# Side-Chain Substitutions in a Minibinder Against a Bacterial Two-Component Signaling Protein

The target is a two component sensor kinase/response regulator hybrid from Zetaproteobacteria, and the chain used here may be only one domain of it: MRGNMSHKSKKLLLVDDDQTVLKLMTEVLTDFGHCVTSVPSARHALNHFTSAGQAFDLLITDICMPGMNGVELIKAVRAHNGTLPIIAISGFSEPEDQNEIAHYDARMLTKPVDFQTLKQTIDAL

The binder is a 63-residue minibinder, which starts as: MSEEEEFERIFEELFEPAPGNPRLARFVRNLAEFLKDEFGDPGRRERRRELLRRLLERIKEAA

Modelled complex:
């Protein structure tokens, strides 16, 4: 099913409150061939969706973040964009959160991140 | 010291002396294993070295 269209560059918005993870993920995603905007919180991420002239091909967000968490971010993003692909990165196993993430049409990946799976998931979009 | 040896040393320092950041240690371990799996592709060696150098810079900044 994944196409033969490897290396298609996407504009990614990456959200994680851990500064080191954010920087490392940015380097990896850039090596995958993408253009990455990275932000340290759900609030910063939402500013990009309320600003004119910014369009992203994919949102990648951590779930467990202080303040507004990733589930709340996904819900808010869906109020602005019903079709944007979303990858949620989570270390939790609560069925209710998994059901809510799926309800808002987002894909969940578990921590610790399997980078081959991450790359394949992005390439299939 | 090669960049790969430096990466392993810094990974061990993050893992060994800082059990207080196990989330980062697990992340870096997964990343290291991913990079080792990609290492055998000779057509990608220069890009691989550049990525490793950038990752080392980021890890050193976190230390």
């Amino acid at each position: 099913m994944r196409g033969n269209m490897s290396h298609k560059s996407k504009k990614l918005l990456l959200v994680d409150d851990d500064q080191t993870v954010l920087k490392l993920m940015t380097e990896v995603l850039t090596d995958f061939g993408h253009c990455v905007t990275s932000v340290p919180s759900a609030r910063h991420a939402l500013n990009h969706f309320t600003s004119a002239g910014q369009a992203f091909d994919l949102l990648i967000t951590d779930i467990c973040m202080p303040g507004m968490n990733g589930v709340e971010l996904i819900k808010a993003v869906r109020a602005h964009n019903g079709t944007l692909p979303i990858i949620a990165i989570s270390g939790f196993s609560e069925p209710e959160d998994q059901n809510e993430i799926a309800h808002y049409d987002a894909r969940m990946l578990t921590k610790p991140v399997d980078f081959q799976t991450l790359k394949q998931t992005i390439d299939a979009l | 010291m090669s960049e790969e040896e430096e990466f392993e040393r810094i990974f061990e320092e993050l893992f060994e002396p800082a059990p207080g950041n196990p989330r980062l240690a697990r992340f870096v371990r997964n990343l290291a294993e991913f990079l080792k799996d990609e290492f055998g592709d000779p057509g990608r060696r220069e890009r691989r070295r550049e990525l490793l150098r950038r990752l080392l810079e980021r890890i050193k900044e976190a230390a």

Every structure and every ranking below is computed, a forecast of interface quality that no experiment has tested.

1. In the starting sequence, which is the first working design, Leu55 on helix 3 packs against the target's Leu24. What happens with lysine in place of Leu55? The mutant ranks lower, and the working design stays as it is. The model no longer places the binder reliably, so there are no new contacts to read. A likely reason is that lysine brings a charge to a spot where the neighbor is greasy.

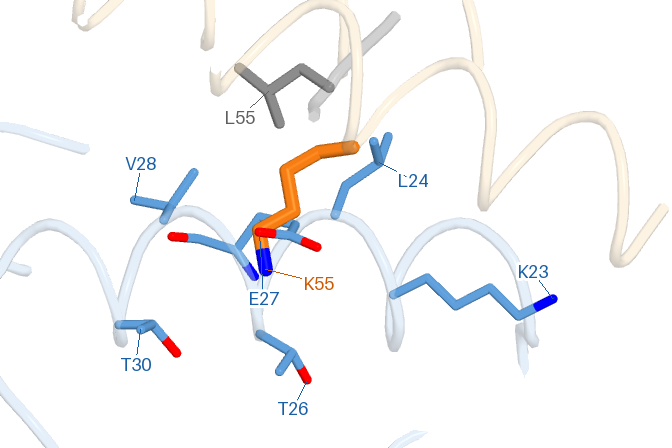
Lysine in place of Leu55, laid onto the earlier design's pose, with the old side chain gray, the new one orange and target residues including Leu24 and Glu27 blue. Throughout, dashed lines are the polar contacts of just the one model drawn; the text counts only contacts that most of the models share.

2. Binder Val28, on helix 2, only grazes the target's Leu24. Does tyrosine in place of Val28 make more of that position? This mutant also ranks lower and is set aside. The prediction gives no dependable placement for Tyr28. Tyrosine is much larger than valine, and the extra bulk may be hard to accommodate here.

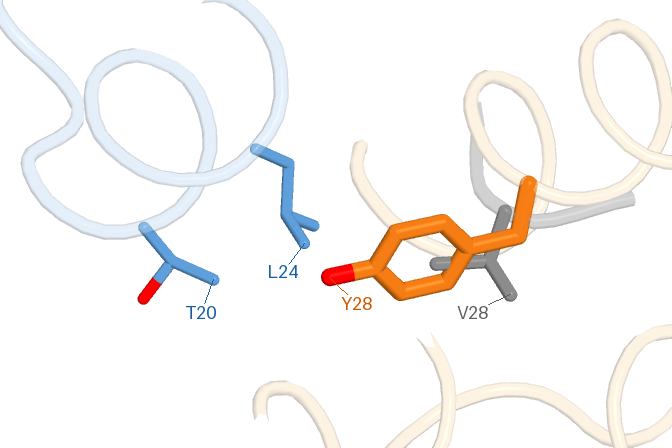
Tyrosine in place of Val28, with the target's Thr20 and Leu24.

3. Binder Arg23, at the start of helix 2, forms salt bridges with the target's Asp16 and Asp62, but it also lies close to the target's Lys111. What does alanine in place of Arg23 do? It ranks higher and becomes the working design, even though Ala23 has no steady contact of its own. Elsewhere, binder Arg26 now packs on Pro112 and binder Leu55 on Glu27. Relief from the like charge of Lys111 may outweigh the lost salt bridges.

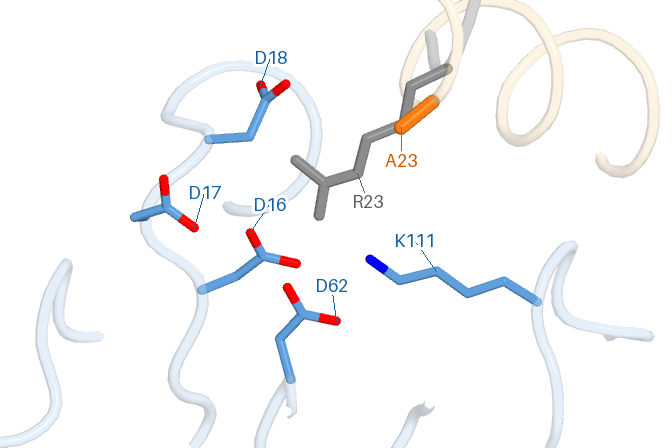
Alanine in place of Arg23, with the target's Asp16, Asp62 and Lys111 among the residues drawn.

4. On helix 3, binder Arg58 packs on the target's Lys23 and Leu24 and forms a salt bridge with Glu27. How much is lost with alanine in place of Arg58? Almost nothing: the mutant ranks about level with the working design, which is kept. Ala58 gives up the salt bridge and hardly reaches Lys23 or Leu24. Perhaps the arginine's attraction to Glu27 is offset by having the positive Lys23 nearby.

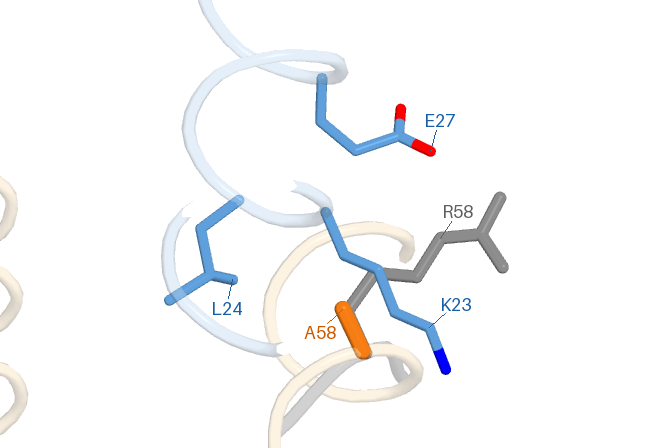
Alanine in place of Arg58, with the target's Lys23, Leu24 and Glu27.

5. Two helix 2 residues change together: tyrosine in place of Leu24 and isoleucine in place of Asn30. Binder Leu24 packs on the target's Thr20, while Asn30 packs on Pro112 and Phe115 and hydrogen-bonds to the backbone of Pro112 and Val113. Can the pair be swapped? The mutant ranks far lower and is dropped, with no trustworthy pose. Isoleucine's side chain cannot form hydrogen bonds, which may matter, but the result doesn't show which substitution does the harm.

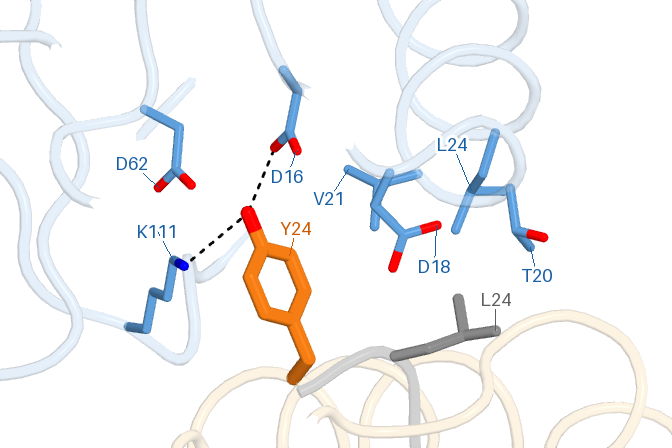
Tyrosine in place of Leu24, with target residues including Thr20, Val21 and Leu24.

6. The same two positions change again, now with glutamine in place of Leu24 and phenylalanine in place of Asn30. Does a polar residue at 24 with an aromatic one at 30 fare differently? No, this mutant ranks far lower too, and the working design stands. The binder's placement is again uncertain. Phenylalanine, like isoleucine, cannot replace asparagine's side-chain hydrogen bonds, though the blame still can't be divided between the two positions.

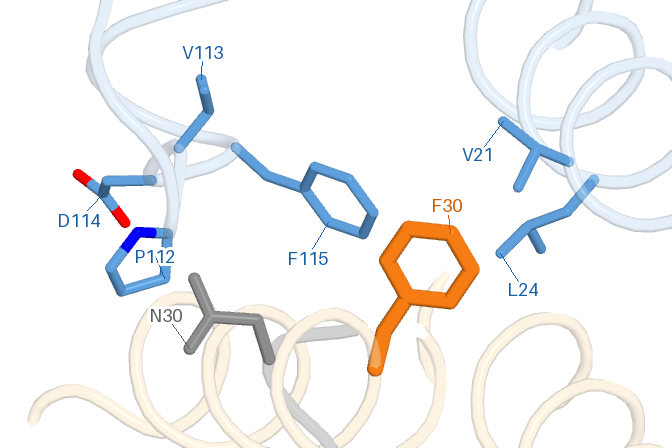
Phenylalanine in place of Asn30, with the target's Pro112, Val113 and Phe115 among the residues drawn.

7. Binder Phe27, on helix 2, packs on the target's Val21, Leu24, Met25 and Phe115. Will isoleucine in place of Phe27, still nonpolar, serve as well? The mutant ranks far lower, so Phe27 remains. The model finds no secure pose from which to read replacement contacts. Isoleucine is shorter and has no ring, so it probably covers less of this patch.

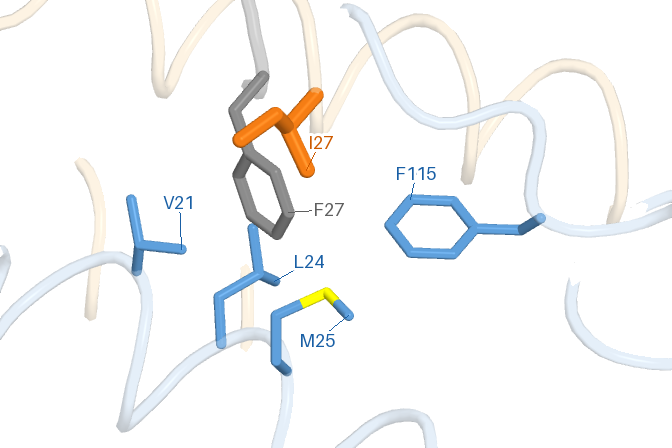
Isoleucine in place of Phe27, with the target's Val21, Leu24, Met25 and Phe115.

8. This mutant carries tyrosine in place of Leu31 and tyrosine in place of Glu61. Binder Leu31, on helix 2, packs on the target's Val28 and Phe115; Glu61, on helix 3, scarcely meets Lys23. Is there room for two tyrosines? The pair ranks far lower and is not carried forward, and its pose is unreliable. The bulkier, partly polar ring at 31 may disturb the nonpolar packing, but the two substitutions are never separated.

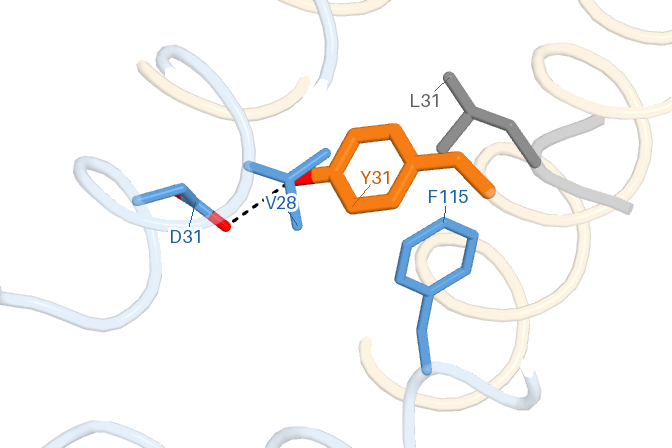
Tyrosine in place of Leu31, with the target's Val28, Asp31 and Phe115.

9. Next come lysine in place of Pro19, in a loop, and arginine in place of Lys60, on helix 3. Neither original residue has a steady contact with the target. Can such changes matter at all? Together they rank higher, and both enter the working design. Lys19 and Arg60 don't settle against the target either, so the contacts leave the gain unexplained, and neither substitution can claim it.

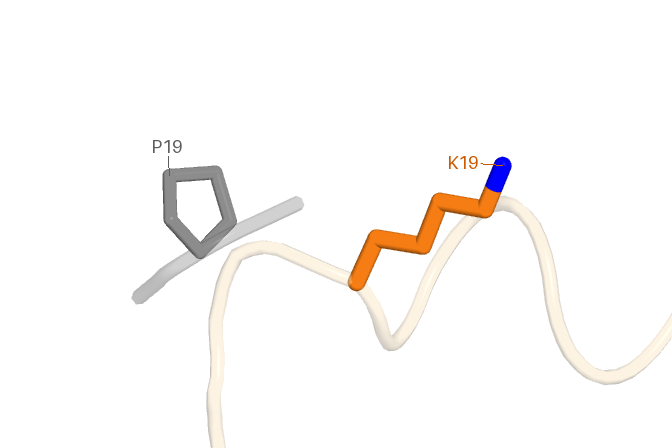
Lysine in place of Pro19, with the old binder laid onto the new pose and no target residue close enough to be drawn.

10. Position 27 comes up again, this time with glutamine in place of Phe27. Can a polar side chain stand in among the target's Val21, Leu24, Met25 and Phe115? In this background it ranks far lower, and the working design keeps its phenylalanine. No confident placement emerges for Gln27. Trading a large aromatic side chain for a polar one probably sacrifices nonpolar packing that this version of the binder relies on.

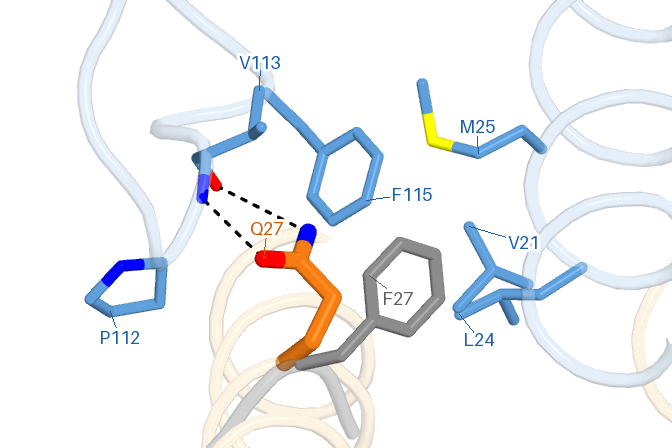
Glutamine in place of Phe27, with target residues including Leu24, Met25, Val113 and Phe115.

11. Binder Pro17, in helix 1, makes no steady contact. What does leucine in place of Pro17 bring? The mutant ranks higher and becomes the working design. Leu17 packs on the target's Thr20, while binder Leu14 gains contact with Leu24 and binder Phe27 with Val113. There are losses as well: Arg48's salt bridge with Asp31 and Ala62's packing on Thr20. The added nonpolar contact plausibly helps more than those losses hurt.

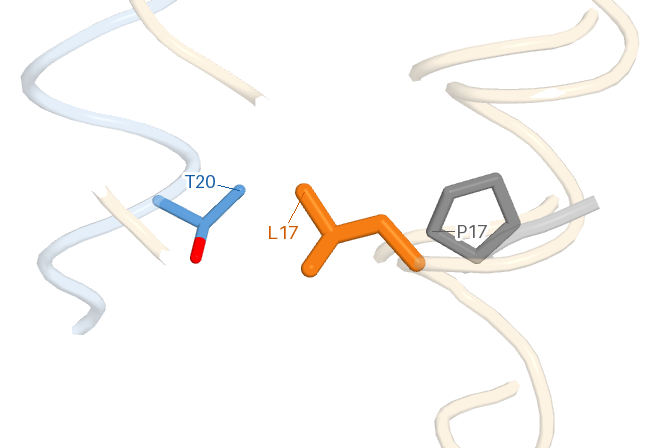
Leucine in place of Pro17, with the target's Thr20.

12. Now phenylalanine in place of Leu14 is combined with glutamine in place of Phe34. Binder Leu14, on helix 1, packs on the target's Leu24; Phe34, on helix 2, packs on Phe32, Phe115 and Gln116. Does the interface tolerate both? It ranks far lower, the pose is lost, and the working design is unchanged. Glutamine is a poor match for two aromatic neighbors, which may explain part of the drop, but the share of each substitution is unknown.

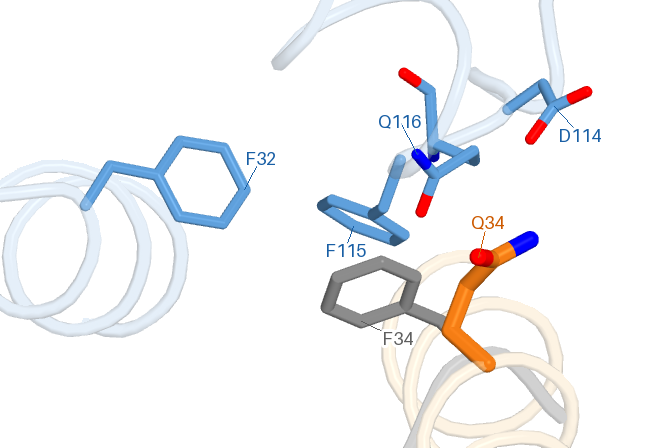
Glutamine in place of Phe34, laid onto the earlier design's pose, with the target's Phe32, Asp114, Phe115 and Gln116.

13. Three substitutions arrive at once: alanine in place of Arg26, glutamine in place of Phe27 and glutamate in place of Arg58. Does glutamine at 27 behave differently in this company? The triple mutant ranks higher and becomes the working design. Gln27 packs on the target's Leu24, Met25, Pro112, Val113 and Phe115 and hydrogen-bonds to the backbone of Val113. Ala26 still packs on Pro112, and Glu58 exchanges the salt bridge with Glu27 for one with Lys23. Binder Asn21 also gains hydrogen bonds to Asp18 and Thr20, while Leu14 loses Leu24. Glutamine's hydrogen bond may repay some lost nonpolar packing, but the gain belongs to the set.

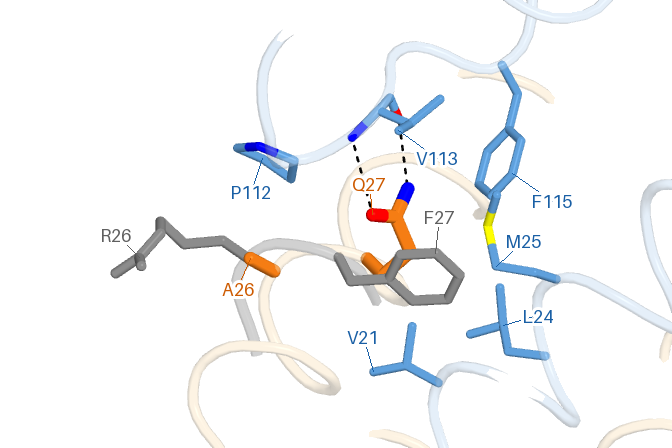
Glutamine in place of Phe27 and alanine in place of Arg26, with target residues including Met25, Pro112, Val113 and Phe115.

14. What if a positive charge returns to helix 2, with lysine in place of Ala23, alongside tyrosine in place of Arg54 on helix 3? The mutant ranks far lower and is rejected. Lys23 does form salt bridges with the target's Asp16, Asp17 and Asp62, but it again sits near Lys111. Tyr54 barely meets Glu27, where Arg54 had packed and formed a salt bridge. The lost charge pairing at 54 may contribute, though the two effects can't be told apart.

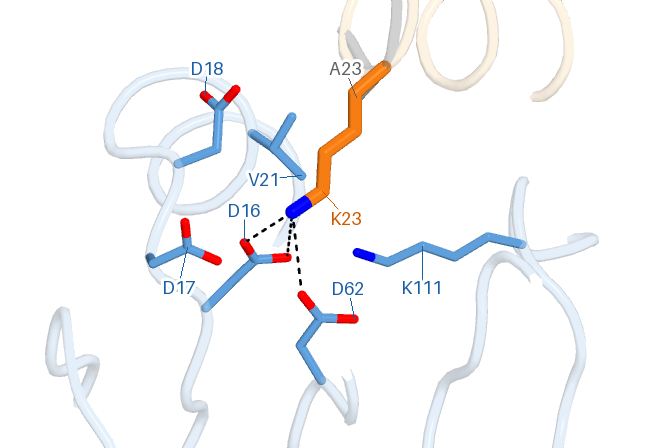
Lysine in place of Ala23, with target residues including Asp16, Asp17, Asp62 and Lys111.

15. Binder Leu51, on helix 3, packs on the target's Glu27 and Asp31, both acidic. Would lysine in place of Leu51 profit from that? It ranks far lower, and Leu51 stays. Opposite charges alone evidently don't rescue the mutant, whose pose is uncertain. Leucine may be packing against the nonpolar parts of those acidic side chains, a role that a charged residue fills less well.

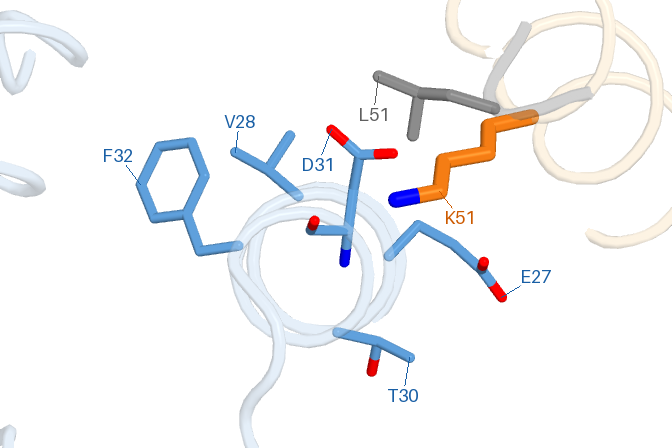
Lysine in place of Leu51, laid onto the earlier design's pose, with the target's Glu27, Val28 and Asp31 among the residues drawn.

16. Binder Ala26 packs on the target's Pro112. Is isoleucine in place of Ala26, with more nonpolar surface, an advantage? The mutant ranks far lower and goes no further. Ile26 still packs on Pro112, but neighboring Gln27 loses its packing on Met25 and Pro112 and its hydrogen bond to the backbone of Val113. The larger side chain probably crowds Gln27 out of place.

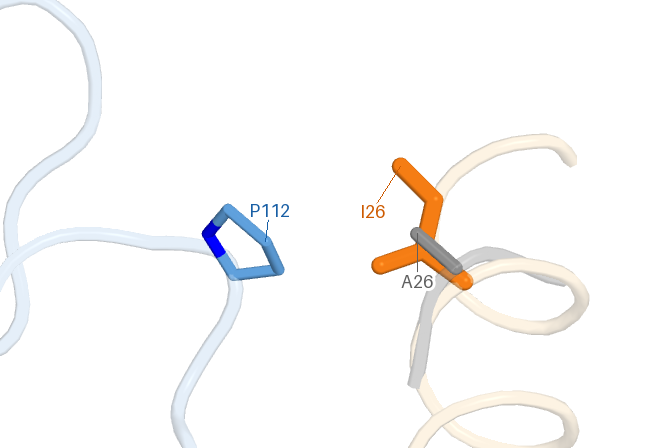
Isoleucine in place of Ala26, with the target's Pro112.

17. Helix 3 takes three substitutions: isoleucine in place of Arg47, glutamate in place of Leu51 and lysine in place of Glu58. Arg47 lightly touches the target's Asp31, Leu51 packs on Glu27 and Asp31, and Glu58 forms a salt bridge with Lys23. Can the helix absorb all this? The mutant ranks far lower, with no reliable pose, and is discarded. Glu51 would face two acidic residues, a probable source of repulsion, but no single substitution can be held responsible.

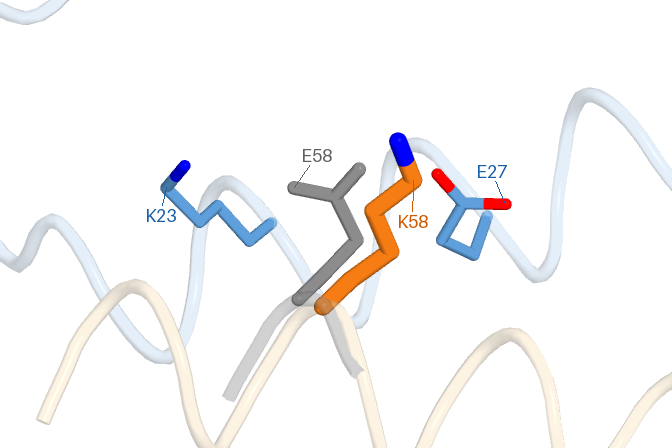
Lysine in place of Glu58, with the target's Lys23 and Glu27.

18. Finally, valine in place of Leu55 is paired with valine in place of Ile59, both on helix 3. Does trimming these nonpolar side chains weaken the interface? The pair ranks higher and is carried forward. Val55 packs on the target's Leu24 and Glu27, and Val59 on Thr20 and Leu24. Binder Ala62 gains Gln19 and Thr20 but loses Lys23, while Gln27 loses Leu24 and Leu31 loses Val28. Compact nonpolar side chains seem to suit this surface, though the credit is shared.

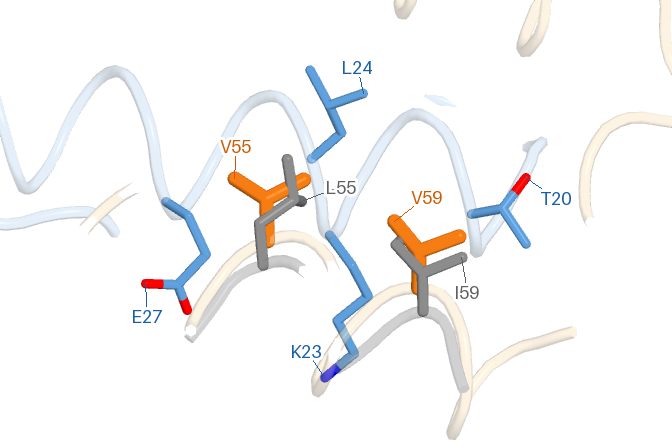
Valine in place of Leu55 and of Ile59, with the target's Thr20, Lys23, Leu24 and Glu27.

That last mutant is the best design overall, and it ranks far higher than the starting one. Its sequence is: MSEEEEFERIFEELFELAKGNPALAAQVRNLAEFLKDEFGDPGRRERRRELLRRVLEEVREAA

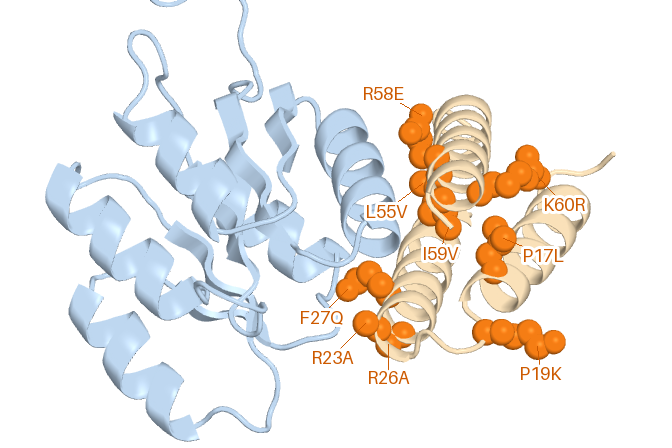
The whole final complex, with the target pale blue, the binder pale orange and the side chains that differ from the start shown as orange spheres.

What does this target want from a binder? The predictions favor nonpolar side chains on helix 3 at 51, 55 and 59, facing the target's Thr20, Leu24, Glu27, Val28 and Asp31. Charge at 51 or 55 is best avoided: lysine fails alone at both, even beside acidic residues at 51. Valine suits 55 and 59 as a pair.

On helix 2, small residues are favored at 23 and 26. Alanine beats arginine at 23, near Lys111, and isoleucine at 26 disrupts its neighbor. Position 27 depends on its surroundings: glutamine fails in one background and succeeds in a later one, alongside other changes. Keeping Asn30 for its hydrogen bonds to the target's backbone, and Leu24, Leu31 and Phe34 for packing, is the cautious choice, since every mutant that alters them ranks far lower, though always with a second substitution.

Around the rim, the modelled salt bridges pair binder Arg47 with Asp31, Arg54 with Glu27 and Glu58 with Lys23. Position 58 is more forgiving, since alanine there once changed almost nothing. Leucine at 17 adds useful nonpolar contact, while the benefit from 19 and 60 remains unexplained.